Engineer: The target is the SLH domain-containing protein from Paenibacillus foliorum: MVGSGTYVVLEYSKSYADVPPGNWAYEALQVLAAKHVAEGVTSDTFTPNEPVTRAEFTALLFRAFEFAPSKEAVGFLDVASDAWYKEPVGAASSIGLIQGVEQGRFAPNEPVTREQMAVLLVRAWERKVALIEPGKGNPFKDSVNIANWAADAVSKARSAGLISGKDGDRFDPKSVATRAESVQAIFNALFK

The starting minibinder is: MARLRKGRVYLVVELTDDGELREVSILFVTDKGVIEYDPKGSVRVFDFDDPNARVEIERRFRLR

Computed backbone of the complex, before any changes:
Amino acid sequence: MVGSGTYVVLEYSKSYADVPPGNWAYEALQVLAAKHVAEGVTSDTFTPNEPVTRAEFTALLFRAFEFAPSKEAVGFLDVASDAWYKEPVGAASSIGLIQGVEQGRFAPNEPVTREQMAVLLVRAWERKVALIEPGKGNPFKDSVNIANWAADAVSKARSAGLISGKDGDRFDPKSVATRAESVQAIFNALFK
Amino acid sequence: MARLRKGRVYLVVELTDDGELREVSILFVTDKGVIEYDPKGSVRVFDFDDPNARVEIERRFRLR
Repeated sequence: MVGSGTYVVLEYSKSYADVPPGNWAYEALQVLAAKHVAEGVTSDTFTPNEPVTRAEFTALLFRAFEFAPSKEAVGFLDVASDAWYKEPVGAASSIGLIQGVEQGRFAPNEPVTREQMAVLLVRAWERKVALIEPGKGNPFKDSVNIANWAADAVSKARSAGLISGKDGDRFDPKSVATRAESVQAIFNALFK
Repeated sequence: MARLRKGRVYLVVELTDDGELREVSILFVTDKGVIEYDPKGSVRVFDFDDPNARVEIERRFRLR
């Protein structure tokens, strides 16, 4: 019976008022929302310019790369048993995608910087898909500002087209990533 | 290519002979064509100016 089925094409009708069709992140958001990877803050708002938090980005990676749920207890002191992000955090921790911060904490509500986003995204990719070949291009103009622990991941994110630079050939590693930037980066990873 | 509208996302779902529903791909419609994103990360582009692409769109997404 392979190939004898009927195909149905259904329009994905959910939309976010604050990310209209002209927005640079519209395609990525709509495709990832239809994949059940991206979620809005409410039924009609996404808040594209707000910082993405560690919990949110971990959950995006969990859904995008389809990590298996972990049955082990989550060992972070600041992750409540009823936290919405408990399952994504547990899964990511069990495969070494994320590490805590000091003293057994995860810091779920802290924003993610652009260089941290690059490290996490490249880790997720290399664990689920394939190692990324090192880039051959010149460094970003602000590469001296990229932490040593992030430099390899930022280079890979550039060469694989996962995260774009800013104006003036800068990466801007210490600024917080926005929710729209995180969705675009994950979209690029899944479909680039 | 009748019912696909610019700027819209579509879910392509297969109804198998066994009566099961299976998500096959996601379509994003541009003014130049249709971009298909499959679950394994492949991307196919169907340019409206390419007659072969038009035939393929109709064959794969016939419906309603």

Analyst: All structures and binding changes here are computational predictions, not observations.

Engineer: The binder's Phe28, on its second strand, rests against the target's Tyr26 and Glu27. What does Phe28Trp do to binding?

Analyst: It is predicted to impair it. The mutant cannot be placed reliably on the target, so its contacts are unknown. The larger indole may not fit against that helix.

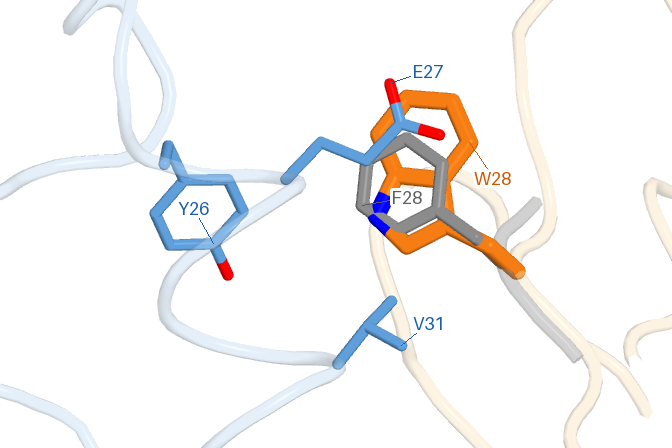
Phe28Trp, overlaid on the earlier pose, near target Tyr26, Glu27 and Val31, with the old side chain gray, the new orange and target residues blue. Each close-up shows one of several predicted models, with close polar atoms joined by dashes; a bond that most other predictions lack is treated as absent in the text.

Engineer: Binder Arg8, on the first strand, lies against target Glu11 and forms a salt bridge with it. How would Arg8Tyr with Phe28Lys affect complex formation?

Analyst: It is predicted to be strongly disfavoured, and the binding mode is uncertain. Losing either the charge pair or the aromatic packing could be responsible. The starting design remains the current lead.

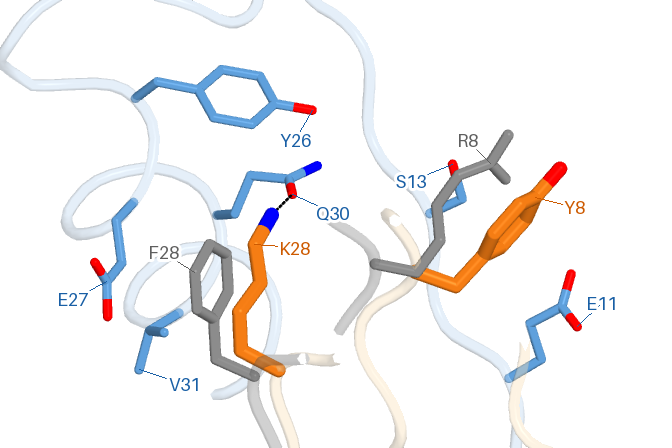
Arg8Tyr and Phe28Lys near target Glu11, Tyr26 and Glu27.

Engineer: Binder Val9, Leu11 and Leu15 pair through their backbones with target Tyr12, Leu10 and Thr6. Val9 also contacts target Tyr12 and Gln30, while the binder's helical Arg60 grazes target Tyr7. Is Val9Met, Leu11Met, Leu15His and Arg60Trp an improvement?

Analyst: No, it's a predicted step backward, without a trustworthy pose. Altering so much of the pairing strand may unsettle it, but no single mutation can be blamed.

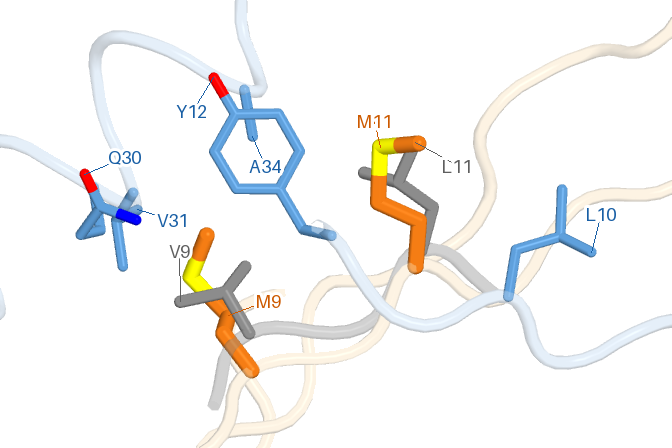
Val9Met and Leu11Met near target Leu10, Tyr12 and Gln30.

Engineer: Binder Thr16, on that same strand, makes no lasting target contact. Briefly: Thr16Asp and binding?

Analyst: The prediction is weaker binding. Asp16 doesn't engage the target either, and binder Val24 loses its packing against target Tyr7. Aspartate suits strands less well than threonine, so the effect may be indirect.

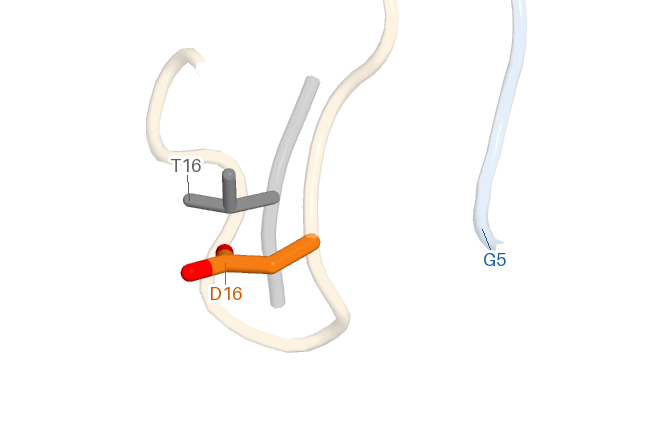
Thr16Asp near target Gly5.

Engineer: Next come Leu11Ala, Glu23Lys, Phe28Ile and Asp38Leu. Besides the contacts of binder Leu11 and Phe28, Glu23 brushes target His36, and Asp38 brushes target Phe191. What happens to complex formation?

Analyst: It is predicted to be heavily disfavoured, with no dependable placement of the binder. Shrinking the hydrophobic side chains at 11 and 28 is a plausible cause, though the charge changes could also matter.

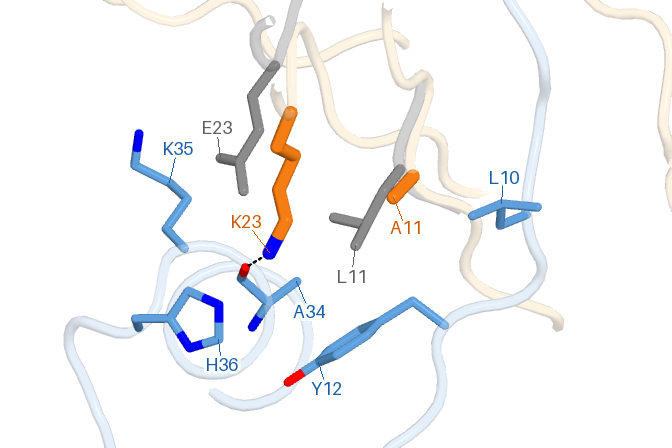
Leu11Ala and Glu23Lys near target Leu10, Ala34 and His36.

Engineer: Binder Leu11 holds target Leu10 through its backbone, and Lys40 sits in a loop with no steady contact. Does Leu11Ile with Lys40Asp improve on the current lead?

Analyst: Yes, it's a predicted improvement, and both mutations carry forward. Ile11 keeps the backbone bond and adds packing against target Ala34. Its beta-branched shape probably suits both the strand and that helix surface. Asp40 stays free of the target, though it may still contribute.

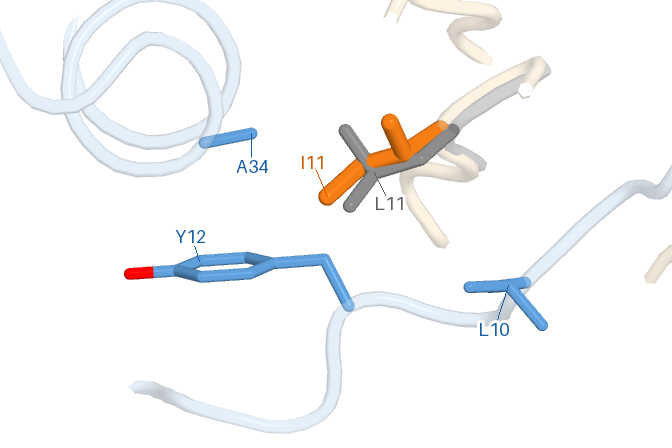
Leu11Ile near target Leu10, Tyr12 and Ala34.

Engineer: Binder Val13 pairs with the backbone of target Val8 and touches target Leu10. What does Val13Ile do to binding?

Analyst: Little effect is predicted, so the current lead stays. Ile13 keeps the same contacts, and binder Arg60 now meets target Val2. The extra methylene apparently adds little.

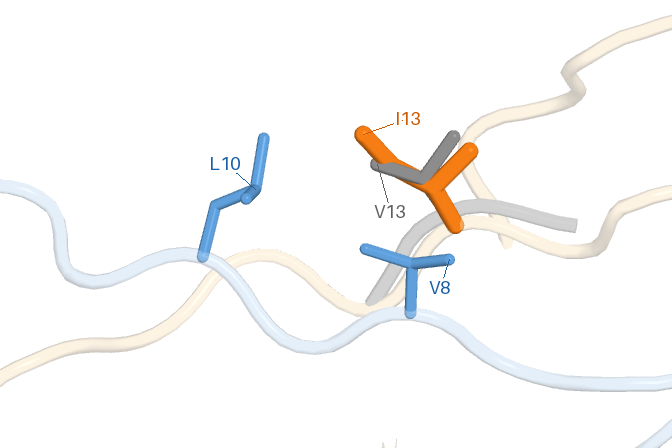
Val13Ile near target Val8 and Leu10.

Engineer: Binder Gly41, on the fourth strand, only skims target Leu190, Phe191 and Lys192. Predict the effect of Gly41Ile on complex formation.

Analyst: It is expected to be disfavoured. Ile41 finds no stable contact, although binder Glu23 gains a hydrogen bond to target His36. Glycine may allow a backbone shape that isoleucine resists.

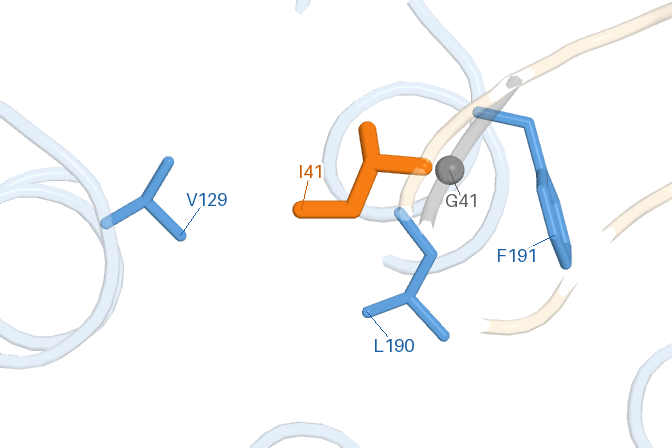
Gly41Ile near target Val129, Leu190 and Phe191.

Engineer: Consider Arg8Lys, Val9Met, Val13Gln and Glu23Asn. Binder Arg8 bridges to target Glu11, Val9 and Val13 pack along the paired strand, and Glu23 grazes target Ala34 and His36. Is this mutant an improvement?

Analyst: No, it's a large predicted step backward. Lys8 keeps the salt bridge, Met9 reaches further to target Glu27 and Val31, and binder Ile11 and Leu15 gain packing on target Tyr12 and Thr6. However, Gln13 loses its packing on target Leu10, and Asn23 has no steady partner. A polar residue at 13 or crowding at 9 may outweigh the added contacts.

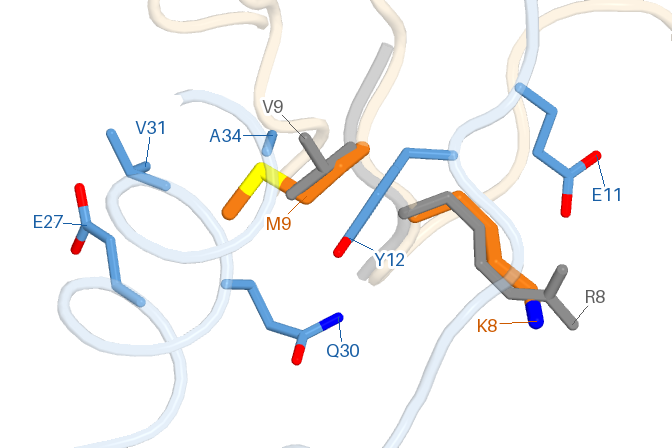
Val9Met and Arg8Lys near target Glu11, Tyr12, Gln30 and Val31.

Engineer: Binder Pro39 lies in a loop without a consistent target contact. Briefly: Pro39Asn and binding?

Analyst: It is predicted to improve it, making this the current lead. Asn39 hydrogen-bonds to target Lys35, probably helped by an amide side chain that proline lacks. Binder Glu23 also bonds to target His36, but that appears with Gly41Ile too, so it doesn't guarantee a gain.

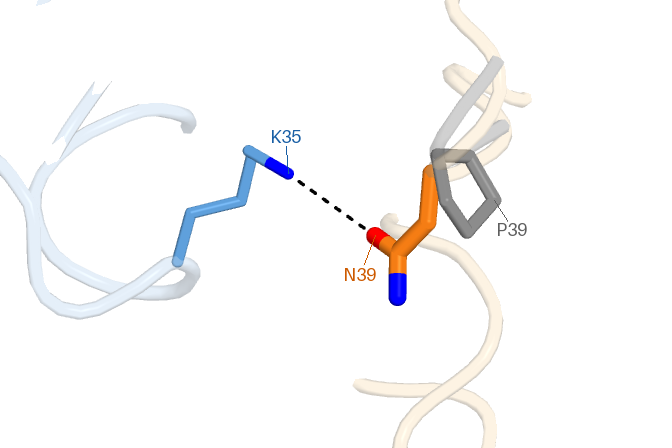
Pro39Asn near target Lys35.

Engineer: Binder Ala2, in the N-terminal loop, has no regular partner on the target. How does Ala2Val affect complex formation?

Analyst: It is predicted to leave it about the same, and isn't kept. The new valine only brushes target Val9, probably burying too little surface to matter.

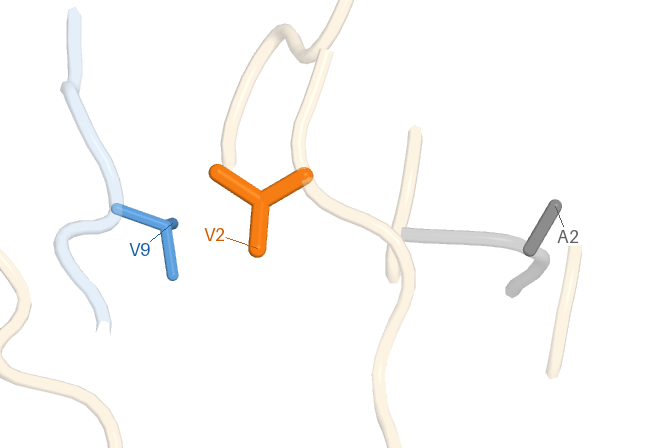
Ala2Val near target Val9, with the old binder overlaid on the new pose.

Engineer: Back to binder Val13, paired with target Val8 and resting on target Leu10. Is Val13Leu better than the current lead?

Analyst: No, it's predicted to be on par, so valine stays. Leu13 makes the same contacts. Together with Val13Ile, this suggests the site accepts aliphatic side chains of various shapes.

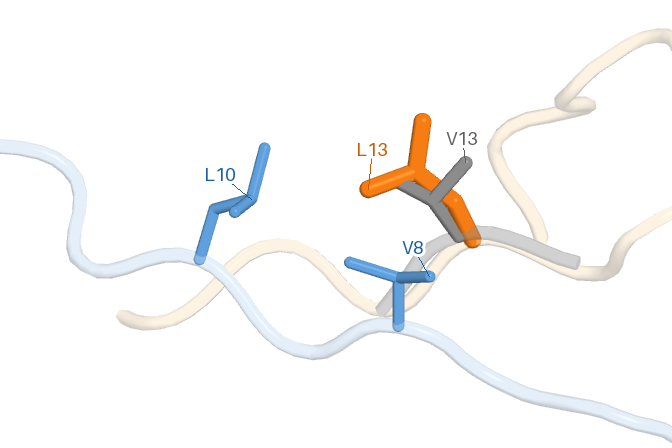
Val13Leu near target Val8 and Leu10.

Engineer: In the current lead, Ile11 packs against target Tyr12 and Ala34, and Asn39 bonds to target Lys35. Binder Ile35 just reaches target Glu27, while helical Ala53 has no steady contact. What do Ile11Leu, Ile35Val, Asn39Pro and Ala53Val do to binding?

Analyst: They are predicted to impair it. Leu11 retains only its backbone bond, and Pro39, Val35 and Val53 don't engage the target. Binder Val12 and Glu23 lose target Tyr7 and His36 respectively, though binder Arg62 picks up Tyr7. The reversions at 11 and 39 are likely causes, but neither is isolated here.

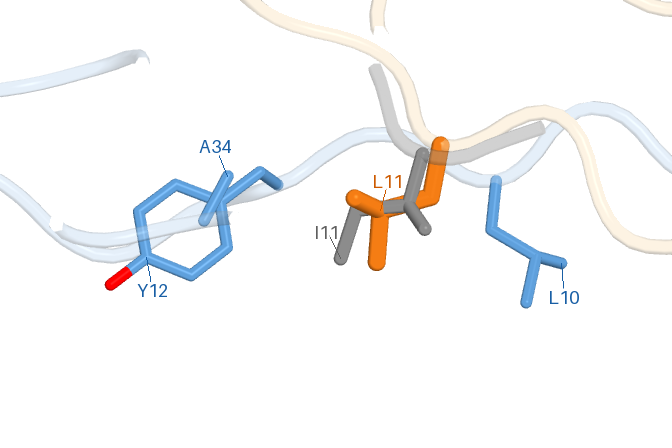
Ile11Leu near target Leu10, Tyr12 and Ala34.

Engineer: Now Val9Ala, Val13Leu, Thr30Arg and Val55Glu. Binder Val9 packs on target Tyr12 and Gln30, and Val13 on target Leu10. Thr30, on the second strand, and Val55, on the helix, make no lasting contact. What is the outcome for complex formation?

Analyst: It is predicted to be favoured, and this mutant becomes the current lead. Arg30 forms a salt bridge with target Glu27. Ala9 keeps its backbone bond to target Tyr12 and packs only on Gln30, while binder Phe28 extends onto target Gln30 and Val31. Leu13 behaves like valine, and Glu55 has no stable partner. The new charge pair may help, and alanine may let Phe28 settle closer, but the credit can't be divided.

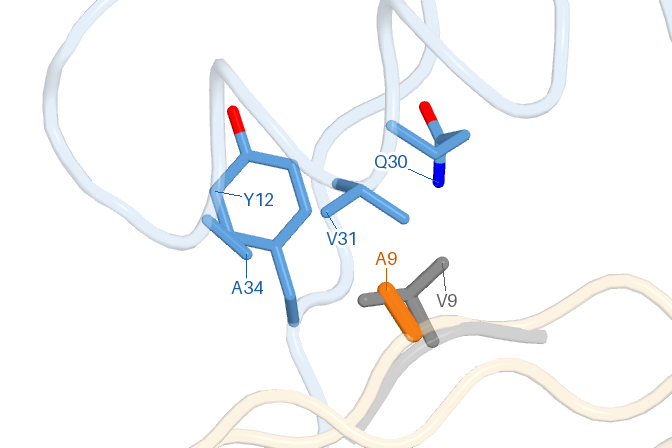
Val9Ala near target Tyr12, Gln30, Val31 and Ala34.

Engineer: Binder Leu13 rests on target Leu10, and Phe28 spans target Tyr26, Glu27, Gln30 and Val31. Is Leu13Val with Phe28Leu an improvement?

Analyst: No, it's predicted to be far worse. Val13 keeps the contacts, but Leu28 loses target Tyr26 and Gln30, and binder Tyr37 loses its hydrogen bond to target Glu27. Since valine and leucine were interchangeable at 13 earlier, losing the aromatic ring is the likelier cause.

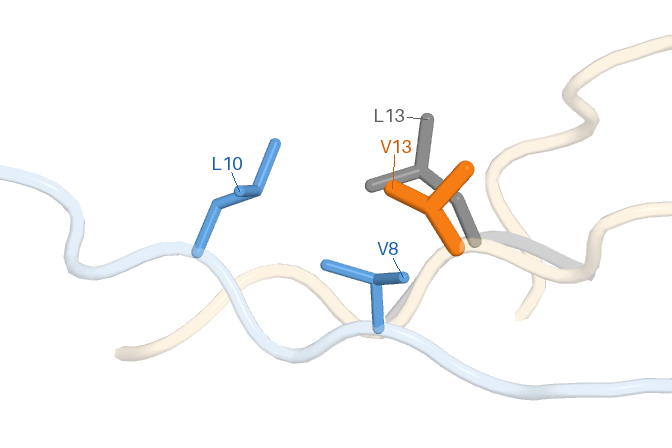
Leu13Val near target Val8 and Leu10.

Engineer: Which design is best overall?

Analyst: The one carrying Val9Ala, Leu11Ile, Val13Leu, Thr30Arg, Pro39Asn, Lys40Asp and Val55Glu. It has a confident pose and is predicted to bind far better than the start: MARLRKGRAYIVLELTDDGELREVSILFVRDKGVIEYDNDGSVRVFDFDDPNAREEIERRFRLR

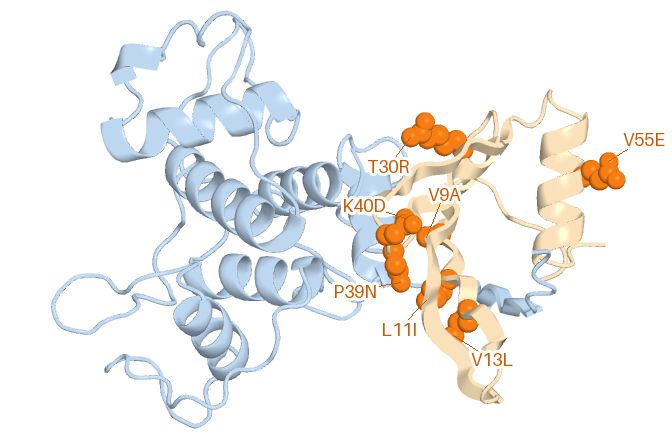
The final complex, with the target pale blue, the binder pale orange and side chains that differ from the start as orange spheres.

Engineer: What does this target want from a binder?

Analyst: The predictions favor a strand whose positions 9, 11, 13 and 15 pair with the backbones of target Tyr12, Leu10, Val8 and Thr6. Along it, they favor a small residue at 9, isoleucine at 11 and an aliphatic residue at 13, though the choices at 9 and 11 come from combined mutations.

Against the target's helices, the model favors phenylalanine at binder position 28. Binder Ile26 covers target Val31, Ala34 and Lys35, and binder Tyr37 and Val43 meet target Phe191, although those three binder positions are never varied. Polar partners complete the predicted interface: binder Arg5 and Arg8 for target Glu11, Arg30 for target Glu27, and Asn39 for target Lys35.

The predictions argue against replacing binder Phe28, since every mutant that does so fares worse, and against aspartate at 16 or isoleucine at 41. More tentatively, they disfavor methionine at 9 and a polar side chain at 13.